# Editing an antibody against a transglycosylase SLT domain-containing protein

The starting design is an antibody Fv, a heavy-chain variable domain paired with a light-chain one. Its target is a transglycosylase SLT domain-containing protein, possibly just one domain of it. At the outset, the Fv has no reliably predicted position on the target. All structures and effects on binding here are computed, and none has been tested by experiment.

Target sequence: MGITPAYGYNPNIESYKLYAHMKLLNDKQYRCLVTLWNLESKWNPKADNPKSSAYGIPQLLNMSETNPYKQIDLGIKYITYHKIYKGDMCKALERHKKVGHY

Starting design: VH: QVQLVQSGAEVKKPGASVKVSCRASGYTFTDYDISWVRQAPGQGLEWMGWIIIKRRSTDYSQKLQGRVTMTTDTSTNTVYMELRTLQSDDTAVYYCARTKNGIDEDNYYSYLDVWGQGTTVTVSS VL: DVVMTQSPLSLPVTLGQPASISCRSSQSFDPEYGNKYLNWFQQGPGQSPRRLIYKASDRASGVPDRFSGSGSGTDFTLKISRVEAEDVGVYYCMQTLQKLRTFGGGTKVEIK

Here is the predicted structure of the unmutated complex.
């Protein structure tokens, strides 16, 4: 076994993405969310930003949750109840592309 | 009722260590985190650090890094803060405070919602 | 680190008169949703601090409606519409934008 991935590798990432797909039931929204959280954490539930309190798959500030599926639930909830995004994962991705966060 | 009860006052000499306990009750211990805040006589509040109980991780203020250790005992729902190599300017009231981070339908937030009664630590020769 | 600067440091107020406390951040909060990271605490004489305002403007449970918070960006304000005797104490803002939390220096409200 030649190369151990550094920080962020998780063989369960496809299971996390599948869970998110089933929660959204919309291919376009799913693809936007996958792209967004790849930019945020590479879908690592243990991603810990050294400069802020952002943590986990969705990189939510002040996140204490460690369960990856609960993190996904919280991240989708954040976008769903956000007064600008209103559940549109693609608007959250657009924001990230413009300012580096969502 | 949610409560944080701290250990009693301590008098220490310079160079010693102090370990303050903070016992939590009335809630699920692992669903929240604990911050430590101190206040020197006549001074403002100084954030010392926190322990994220589910993650078993700590972050300490840069000023105290290397002298402070925060630990938990989940069997007794207790958090400990140990401050080593005490000096006279470590004389303060030490508070633990429950930290809630979360998102609900209307809110994304972080706050210190329940505070312990405080523990006076006096460092004098 | 995010520096939180409070003014005034001392605020003598006549009973029944308004009081206003300023908190300025060295780092700008998001004007639409960054307010969620700004809290106010009240500490009465000889007492532990207690949460007063969270999300810049929301009163904690049991806080009278004479307390109100406002602001965005770098500038936040706590107002007491009519100061009562039990309002004496020190008021602190706190930011939770960064992993390392910081408090403002405090504003002491006194009756005079």
């Amino acid at each position: 076994m030649g190369i151990t991935p550094a920080y962020g590798y998780n063989p369960n990432i496809e299971s996390y993405k599948l869970y998110a797909h089933m929660k959204l039931l919309n291919d376009k929204q799913y693809r936007c969310l996958v792209t967004l959280w790849n930019l945020e954490s590479k879908w690592n539930p243990k991603a810990d930003n050294p400069k802020s309190s952002a943590y986990g798959i969705p990189q939510l500030l002040n996140m204490s949750e460690t369960n990856p599926y609960k993190q996904i639930d919280l991240g989708i909830k954040y976008i769903t109840y956000h007064k600008i995004y209103k559940g549109d994962m693609c608007k959250a991705l657009e924001r990230h592309k413009k300012v580096g966060h969502y | 009722q949610v409560q944080l009860v701290q250990s009693g006052a301590e008098v220490k000499k310079p160079g010693a260590s102090v370990k303050v306990s903070c016992r939590a009750s009335g809630y699920t211990f692992t669903d929240y985190d604990i911050s430590w805040v101190r206040q020197a006589p006549g001074q403002g509040l100084e954030w010392m650090g926190w322990i994220i109980i589910k993650r078993r991780s700590t972050d300490y203020s840069q000023k105290l890094q290397g002298r402070v250790t925060m630990t938990t005992d989940t069997s007794t729902n207790t958090v400990y803060m140990e401050l080593r190599t005490l000096q006279s300017d470590d004389t303060a009231v030490y508070y633990c405070a429950r930290t809630k981070n979360g998102i609900d339908e209307d809110n994304y937030y972080s706050y210190l919602d329940v505070w312990g009664q405080g523990t006076t630590v006096t460092v004098s020769s | 680190d995010v520096v939180m600067t409070q003014s005034p440091l001392s605020l003598p107020v006549t009973l029944g008169q308004p009081a206003s406390i300023s908190c300025r951040s060295s780092q700008s909060f998001d004007p639409e949703y960054g307010n969620k990271y700004l809290n106010w605490f009240q500490q009465g004489p000889g007492q532990s601090p207690r949460r007063l305002i969270y999300k810049a403007s929301d009163r904690a449970s049991g806080v009278p409606d004479r307390f109100s918070g406002s602001g965005s960006g770098t500038d936040f304000t706590l107002k007491i519409s009519r100061v009562e005797a039990e309002d004496v104490g020190v008021y602190y803002c706190m930011q939770t934008l960064q992993k390392l939390r910081t408090f403002g220096g405090g504003t002491k409200v006194e009756i005079k």

Residues are numbered sequentially along each chain, without a standard antibody scheme. Each variant is made from, and compared with, the best design so far, called the baseline.

## Light-chain D30N

Problem: Does light-chain D30N, in CDR-L1, help or harm predicted binding?

Solution: Neither, really. Asparagine keeps roughly the shape of aspartate while removing its negative charge. The Fv has no dependable placement with either residue, so this tie says little about what the position needs. The baseline stays as it is.

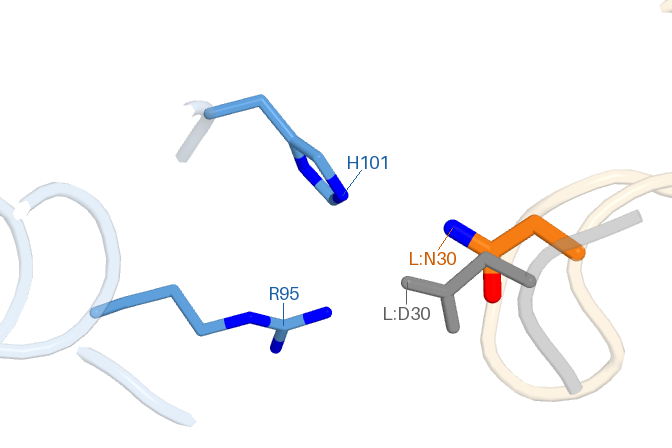
Light-chain D30N is shown near target R95 and H101, with the old side chain in gray, the new one in orange and target residues in blue. Only one of the repeated predictions is pictured each time, with dashes for its possible hydrogen bonds; some don't hold up in repeat predictions, and the text doesn't count them.

## Heavy-chain K54R and N101L

Problem: What happens to binding with heavy-chain K54R in CDR-H2 and N101L in CDR-H3?

Solution: It is predicted to get weaker. K54R keeps a positive charge but spreads it over a broader group, while N101L trades a polar amide for a hydrophobic branch. The binding position remains uncertain, so no contact explains the decline, and neither edit can be singled out. Both are dropped.

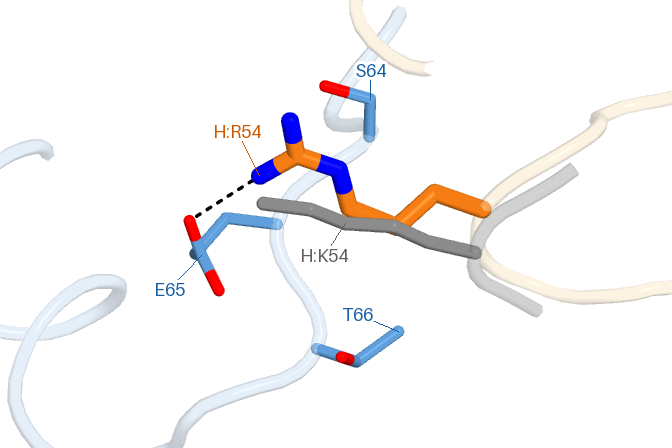
Heavy-chain K54R is shown with target S64, E65 and T66.

## Heavy-chain S110R

Problem: Does heavy-chain S110R, in CDR-H3, make the association less stable?

Solution: Yes, the modeled association becomes less stable. A small hydroxyl side chain gives way to a long, positively charged one. The loop may accommodate that poorly, but there is no trustworthy interface against which to check the idea. The baseline keeps serine.

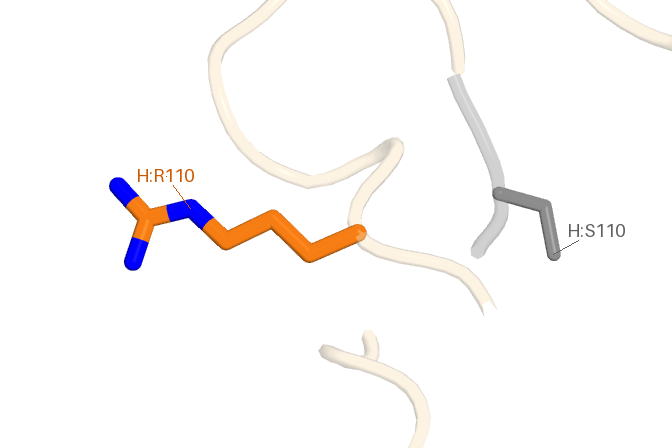
Heavy-chain S110R is shown with the old binder laid onto the new pose and no target residue near enough to draw.

## Light-chain K99E

Problem: Is light-chain K99E, in CDR-L3, a gain or a loss for binding?

Solution: Seemingly a loss, according to the prediction. The edit reverses a charge and replaces a hydrogen-bond donor with an acceptor. Neither design settles convincingly on the target, so the loss cannot be traced to a particular partner. Lysine stays.

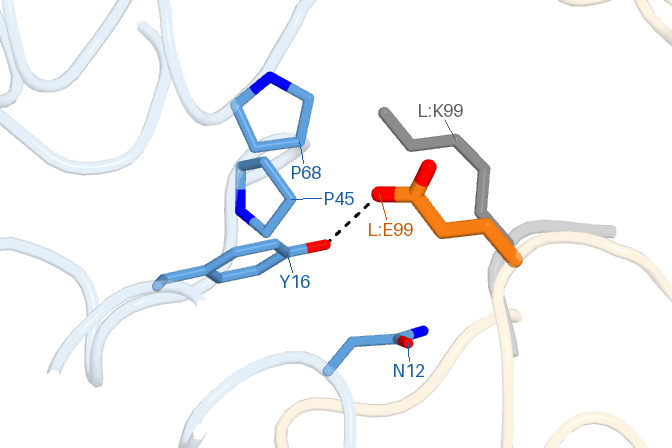
Light-chain K99E is shown near target N12, Y16, P45 and P68, with the old binder laid onto the new pose.

## Heavy-chain Y108N

Problem: Would you expect heavy-chain Y108N, in CDR-H3, to loosen the binder's hold?

Solution: Yes, the predicted hold loosens. Asparagine can still form hydrogen bonds, but it lacks the reach and broad aromatic face of tyrosine. Losing that surface could matter, although the placement is too uncertain to show it. The edit is discarded.

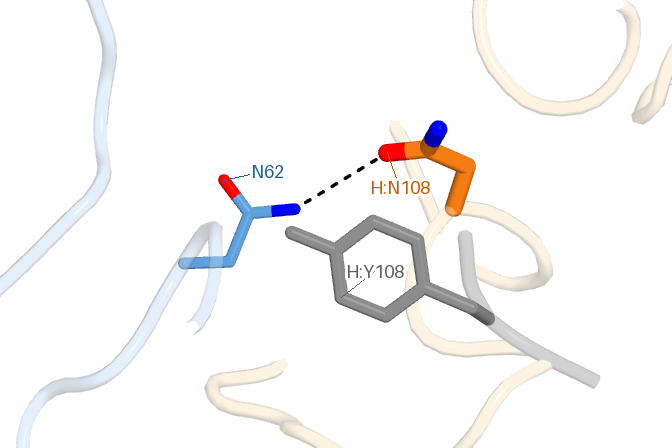
Heavy-chain Y108N is shown near target N62, with the old binder laid onto the new pose.

## Light-chain R101N

Problem: Does light-chain R101N, in CDR-L3, help or harm binding?

Solution: It is predicted to harm it. The side chain becomes shorter and loses its positive charge. With the Fv still lacking a clear position, contacts cannot tell us which change matters. The starting design remains the baseline.

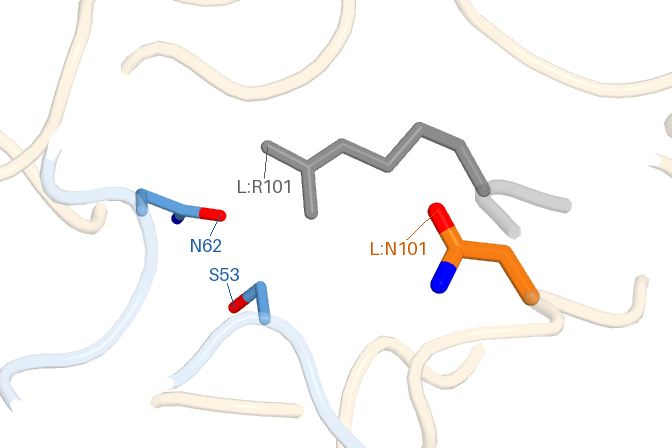
Light-chain R101N is shown with target S53 and N62.

## Heavy-chain R55S and N101Q

Problem: What happens to binding with heavy-chain R55S in CDR-H2 and N101Q in CDR-H3?

Solution: Computed binding gets weaker. R55S removes a long, charged side chain, and N101Q lengthens an amide side chain by one carbon. No reliable interface emerges to explain the result or to separate their effects. Neither edit is kept.

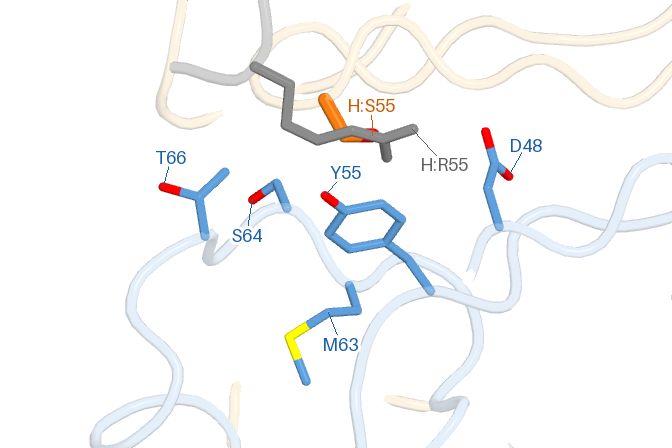
Heavy-chain R55S is shown with target D48, Y55, M63, S64 and T66.

## Light-chain K36Q and R101K

Problem: Do light-chain K36Q in CDR-L1 and R101K in CDR-L3 make the association less stable?

Solution: No, it is predicted to become more stable. The Fv now takes up a well-defined position, in which light-chain K101 hydrogen-bonds to N62 in a target loop. Light-chain Q36 has no consistent partner on the target in this model.

Lysine keeps a positive charge on a long side chain, which asparagine did not, and its tip is more compact than that of arginine. That may suit the space beside target N62. Removing the charge at light-chain position 36 could also contribute, so the credit belongs to the pair. Both edits enter the baseline.

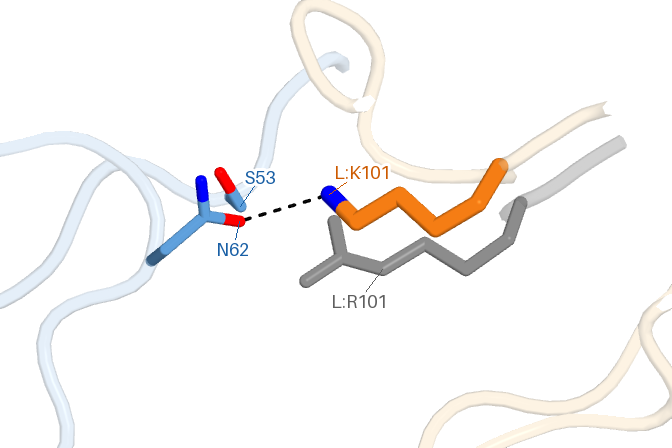
Light-chain R101K is shown with target S53 and N62.

## Heavy-chain N101I and light-chain Y37F

Problem: Are heavy-chain N101I in CDR-H3 and light-chain Y37F in CDR-L1 a gain or a loss for binding?

Solution: Seemingly a large loss in predicted binding. In the baseline, heavy-chain N101 rests against target S64 and light-chain Y37 against target L61. After the edits, the Fv can no longer be placed with confidence.

Isoleucine branches close to the backbone and may alter the shape of CDR-H3, while phenylalanine keeps the ring of tyrosine but lacks its hydroxyl. Either change could be responsible, and both are dropped.

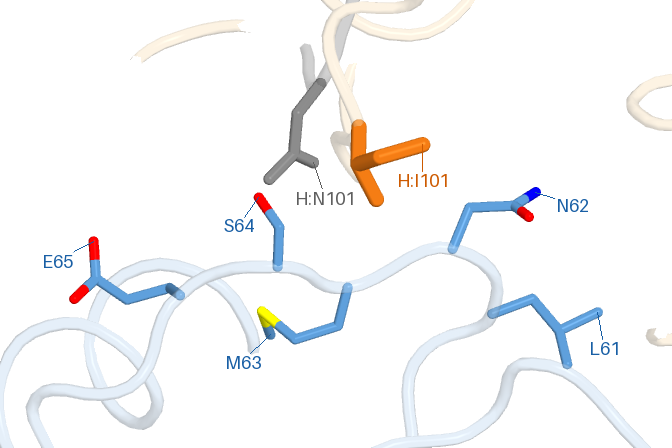
Heavy-chain N101I is shown with target L61, N62, M63, S64 and E65.

## Heavy-chain K54S

Problem: Would you expect heavy-chain K54S, in CDR-H2, to loosen the hold?

Solution: Yes, the modeled hold loosens greatly. Heavy-chain K54 forms a salt bridge with target E65, though it also lies near the positive charge of target K70. Serine has neither the charge nor the reach for that bridge, and the binding position becomes uncertain again. Because this edit comes alone, it suggests that the attraction to E65 outweighs any repulsion from K70. Lysine stays.

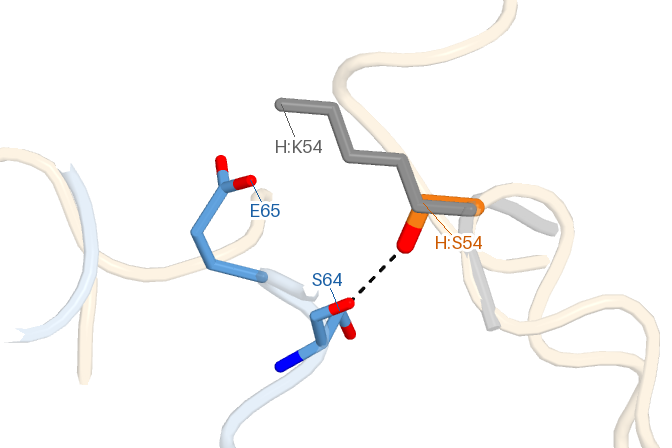
Heavy-chain K54S is shown with target S64 and E65.

## Heavy-chain K100G

Problem: Does heavy-chain K100G, in CDR-H3, help or harm binding?

Solution: It helps greatly in the prediction. The lysine has no lasting contact with the target, and glycine only grazes target N62. The larger changes occur nearby. Heavy-chain N101 gains backbone-to-backbone hydrogen bonds with target S64 and E65, and heavy-chain Y108 gains a hydrogen bond to the backbone of target L61. Meanwhile, heavy-chain R55 loses its bond to the backbone of target M63.

Glycine removes bulk and charge and permits backbone angles that other residues resist. It probably lets CDR-H3 fit more closely along the target loop. K100G joins the baseline.

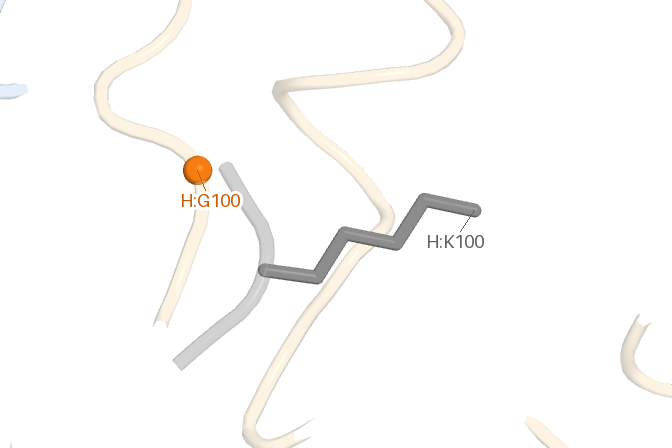
Heavy-chain K100G is shown with no target residue near enough to draw.

## Heavy-chain I52L and light-chain K101T

Problem: What happens to binding with heavy-chain I52L in CDR-H2 and light-chain K101T in CDR-L3?

Solution: It is predicted to get much weaker. Leucine lies against target S64 just as isoleucine does, but threonine fails to keep the hydrogen bond from light-chain K101 to target N62. Light-chain K99 also loses its bond to the backbone of target P50, while heavy-chain Y111 comes to rest against target N62.

Threonine may be too short to reach, which would agree with the poor showing of asparagine at this light-chain position. A cost from I52L cannot be excluded, however. Neither edit is kept.

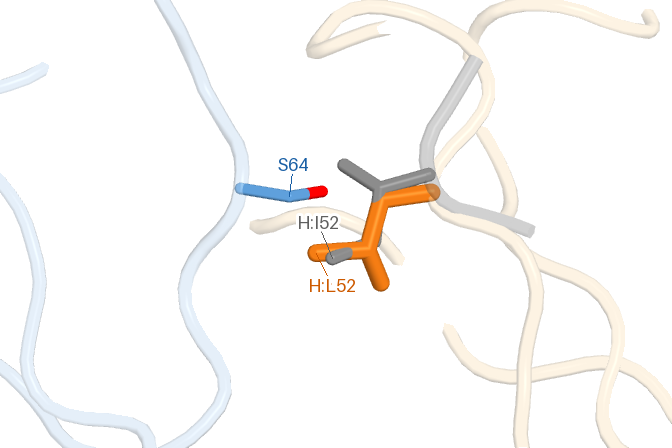
Heavy-chain I52L is shown with target S64.

## Heavy-chain Y111V and light-chain G34D

Problem: Do heavy-chain Y111V in CDR-H3 and light-chain G34D in CDR-L1 make the association less stable?

Solution: No, the computed association becomes far more stable. Heavy-chain Y111 only brushes target N62, and valine makes no regular contact. Light-chain position 34 stays unengaged as either glycine or aspartate, and light-chain E32 loses its contact with target I84.

These contacts do not explain the gain. A smaller residue might ease crowding in CDR-H3, or aspartate might restrain CDR-L1 or complement the target's overall positive charge, but these are guesses. Both edits are carried forward.

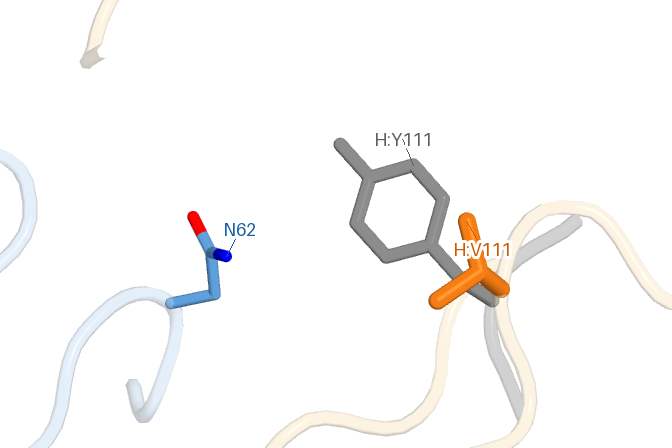
Heavy-chain Y111V is shown with target N62.

## Heavy-chain G102R and light-chain Y37N

Problem: Are heavy-chain G102R in CDR-H3 and light-chain Y37N in CDR-L1 a gain or a loss for binding?

Solution: Seemingly a heavy loss, as modeled. Heavy-chain G102 lightly contacts target M63, E65 and L74. Arginine instead presses against target L60 and M63, hydrogen-bonds to the backbone of L61, and pairs its own backbone with that of N62. At light-chain position 37, firm contact with target L61 dwindles to a slight touch.

The whole Fv shifts. Heavy-chain W50 moves from target N62 to S53, and heavy-chain K54 trades its packing against target E65 for S64. Heavy-chain D33 loses its hydrogen bond to target S64, while the backbone of heavy-chain G100 gains one to target N62.

The new contacts apparently do not repay the disruption. Arginine may be too bulky here, the light-chain ring may be missed, or both. The baseline is unchanged.

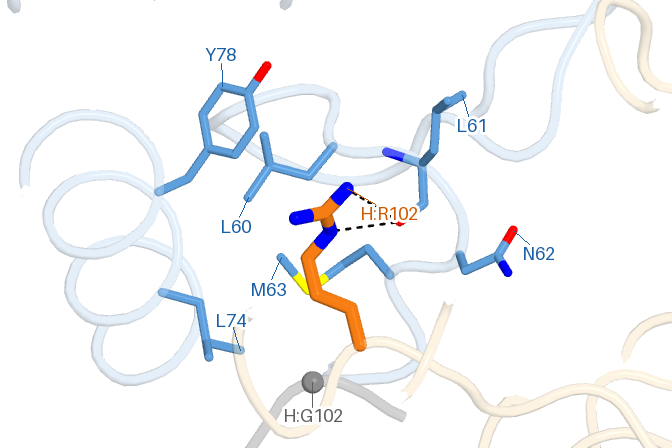
Heavy-chain G102R is shown with target L60, L61, N62, M63, L74 and Y78.

## Heavy-chain Y109D and light-chain L97M

Problem: Would you expect heavy-chain Y109D in CDR-H3 and light-chain L97M in CDR-L3 to loosen the hold?

Solution: Yes, the predicted hold loosens sharply. Aspartate gives up the faint contact between heavy-chain Y109 and target Y78, while methionine skims target L61 much as leucine does. More tellingly, heavy-chain Y108 no longer nestles against target M63 and L74. Heavy-chain I52 gains contact with target S64, and heavy-chain R55 regains its bond to the backbone of target M63.

Heavy-chain Y109 may help hold its neighbor against that hydrophobic patch, although the paired edits leave the cause unproven. Both are discarded.

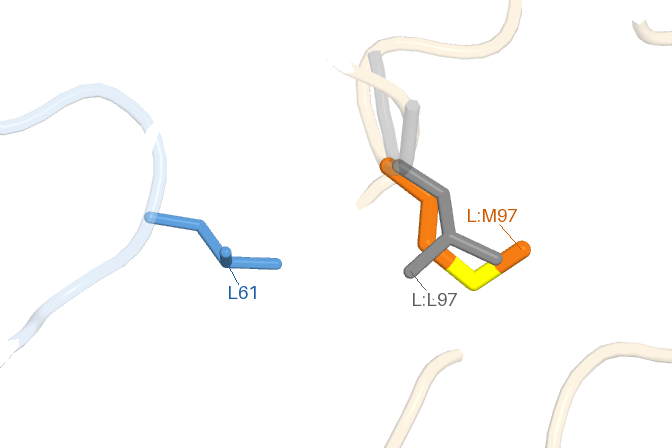
Light-chain L97M is shown with target L61.

## The best design

The best design carries heavy-chain K100G and Y111V with light-chain G34D, K36Q and R101K. Its predicted binding is far better than that of the start, and its interface is modeled with confidence.

Final design: VH: QVQLVQSGAEVKKPGASVKVSCRASGYTFTDYDISWVRQAPGQGLEWMGWIIIKRRSTDYSQKLQGRVTMTTDTSTNTVYMELRTLQSDDTAVYYCARTGNGIDEDNYYSVLDVWGQGTTVTVSS VL: DVVMTQSPLSLPVTLGQPASISCRSSQSFDPEYDNQYLNWFQQGPGQSPRRLIYKASDRASGVPDRFSGSGSGTDFTLKISRVEAEDVGVYYCMQTLQKLKTFGGGTKVEIK

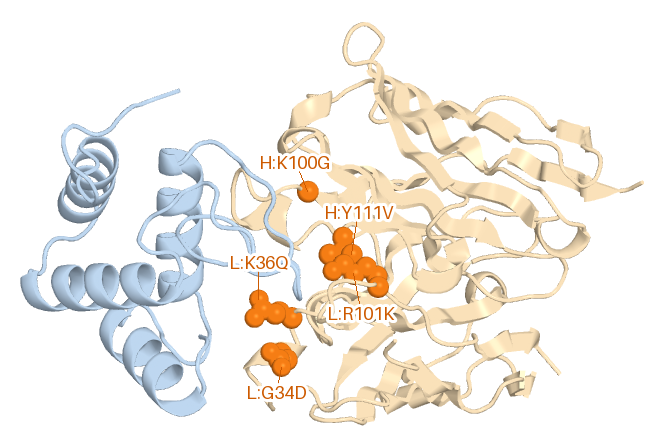
The whole final complex is shown with the target in pale blue, the binder in pale orange and the side chains that differ from the start as orange spheres.

## What this target wants from a binder

The predictions favor a close fit along the target loop from L61 to E65. Light-chain Y37 lays an aromatic ring against target L61. Target N62 meets the ring of heavy-chain W50 and forms hydrogen bonds with light-chain K101 and the backbone of light-chain T96. Heavy-chain D33 hydrogen-bonds to target S64, and heavy-chain N101 pairs backbones with target S64 and E65, apparently helped by glycine at heavy-chain position 100.

Around this loop, the models favor long, positive side chains. Heavy-chain K54 bridges to target E65, heavy-chain R55 bridges to target D48 and lies against Y55 and S64, and light-chain K99 reaches the backbone of target P50 alongside S52.

Toward the target's helices, aromatic and polar groups share the work. Heavy-chain Y108 covers target M63, L74 and Y78 while bonding to the L61 backbone. Light-chain Q36 now hydrogen-bonds to target Y78, and heavy-chain E105 rests against target Y81. Light-chain Y33 contacts target H82, I84, Y85 and R95. Light-chain D30 forms a salt bridge with that arginine, though its charge was only varied before the Fv had a settled position.

The predictions argue against serine at heavy-chain position 54, short side chains at light-chain position 101, arginine at heavy-chain position 110, glutamate at light-chain position 99 and losing the ring of heavy-chain Y108. On the less direct evidence of paired edits, they also favor keeping heavy-chain N101, G102 and Y109 and light-chain Y37, and retaining heavy-chain V111 together with light-chain D34.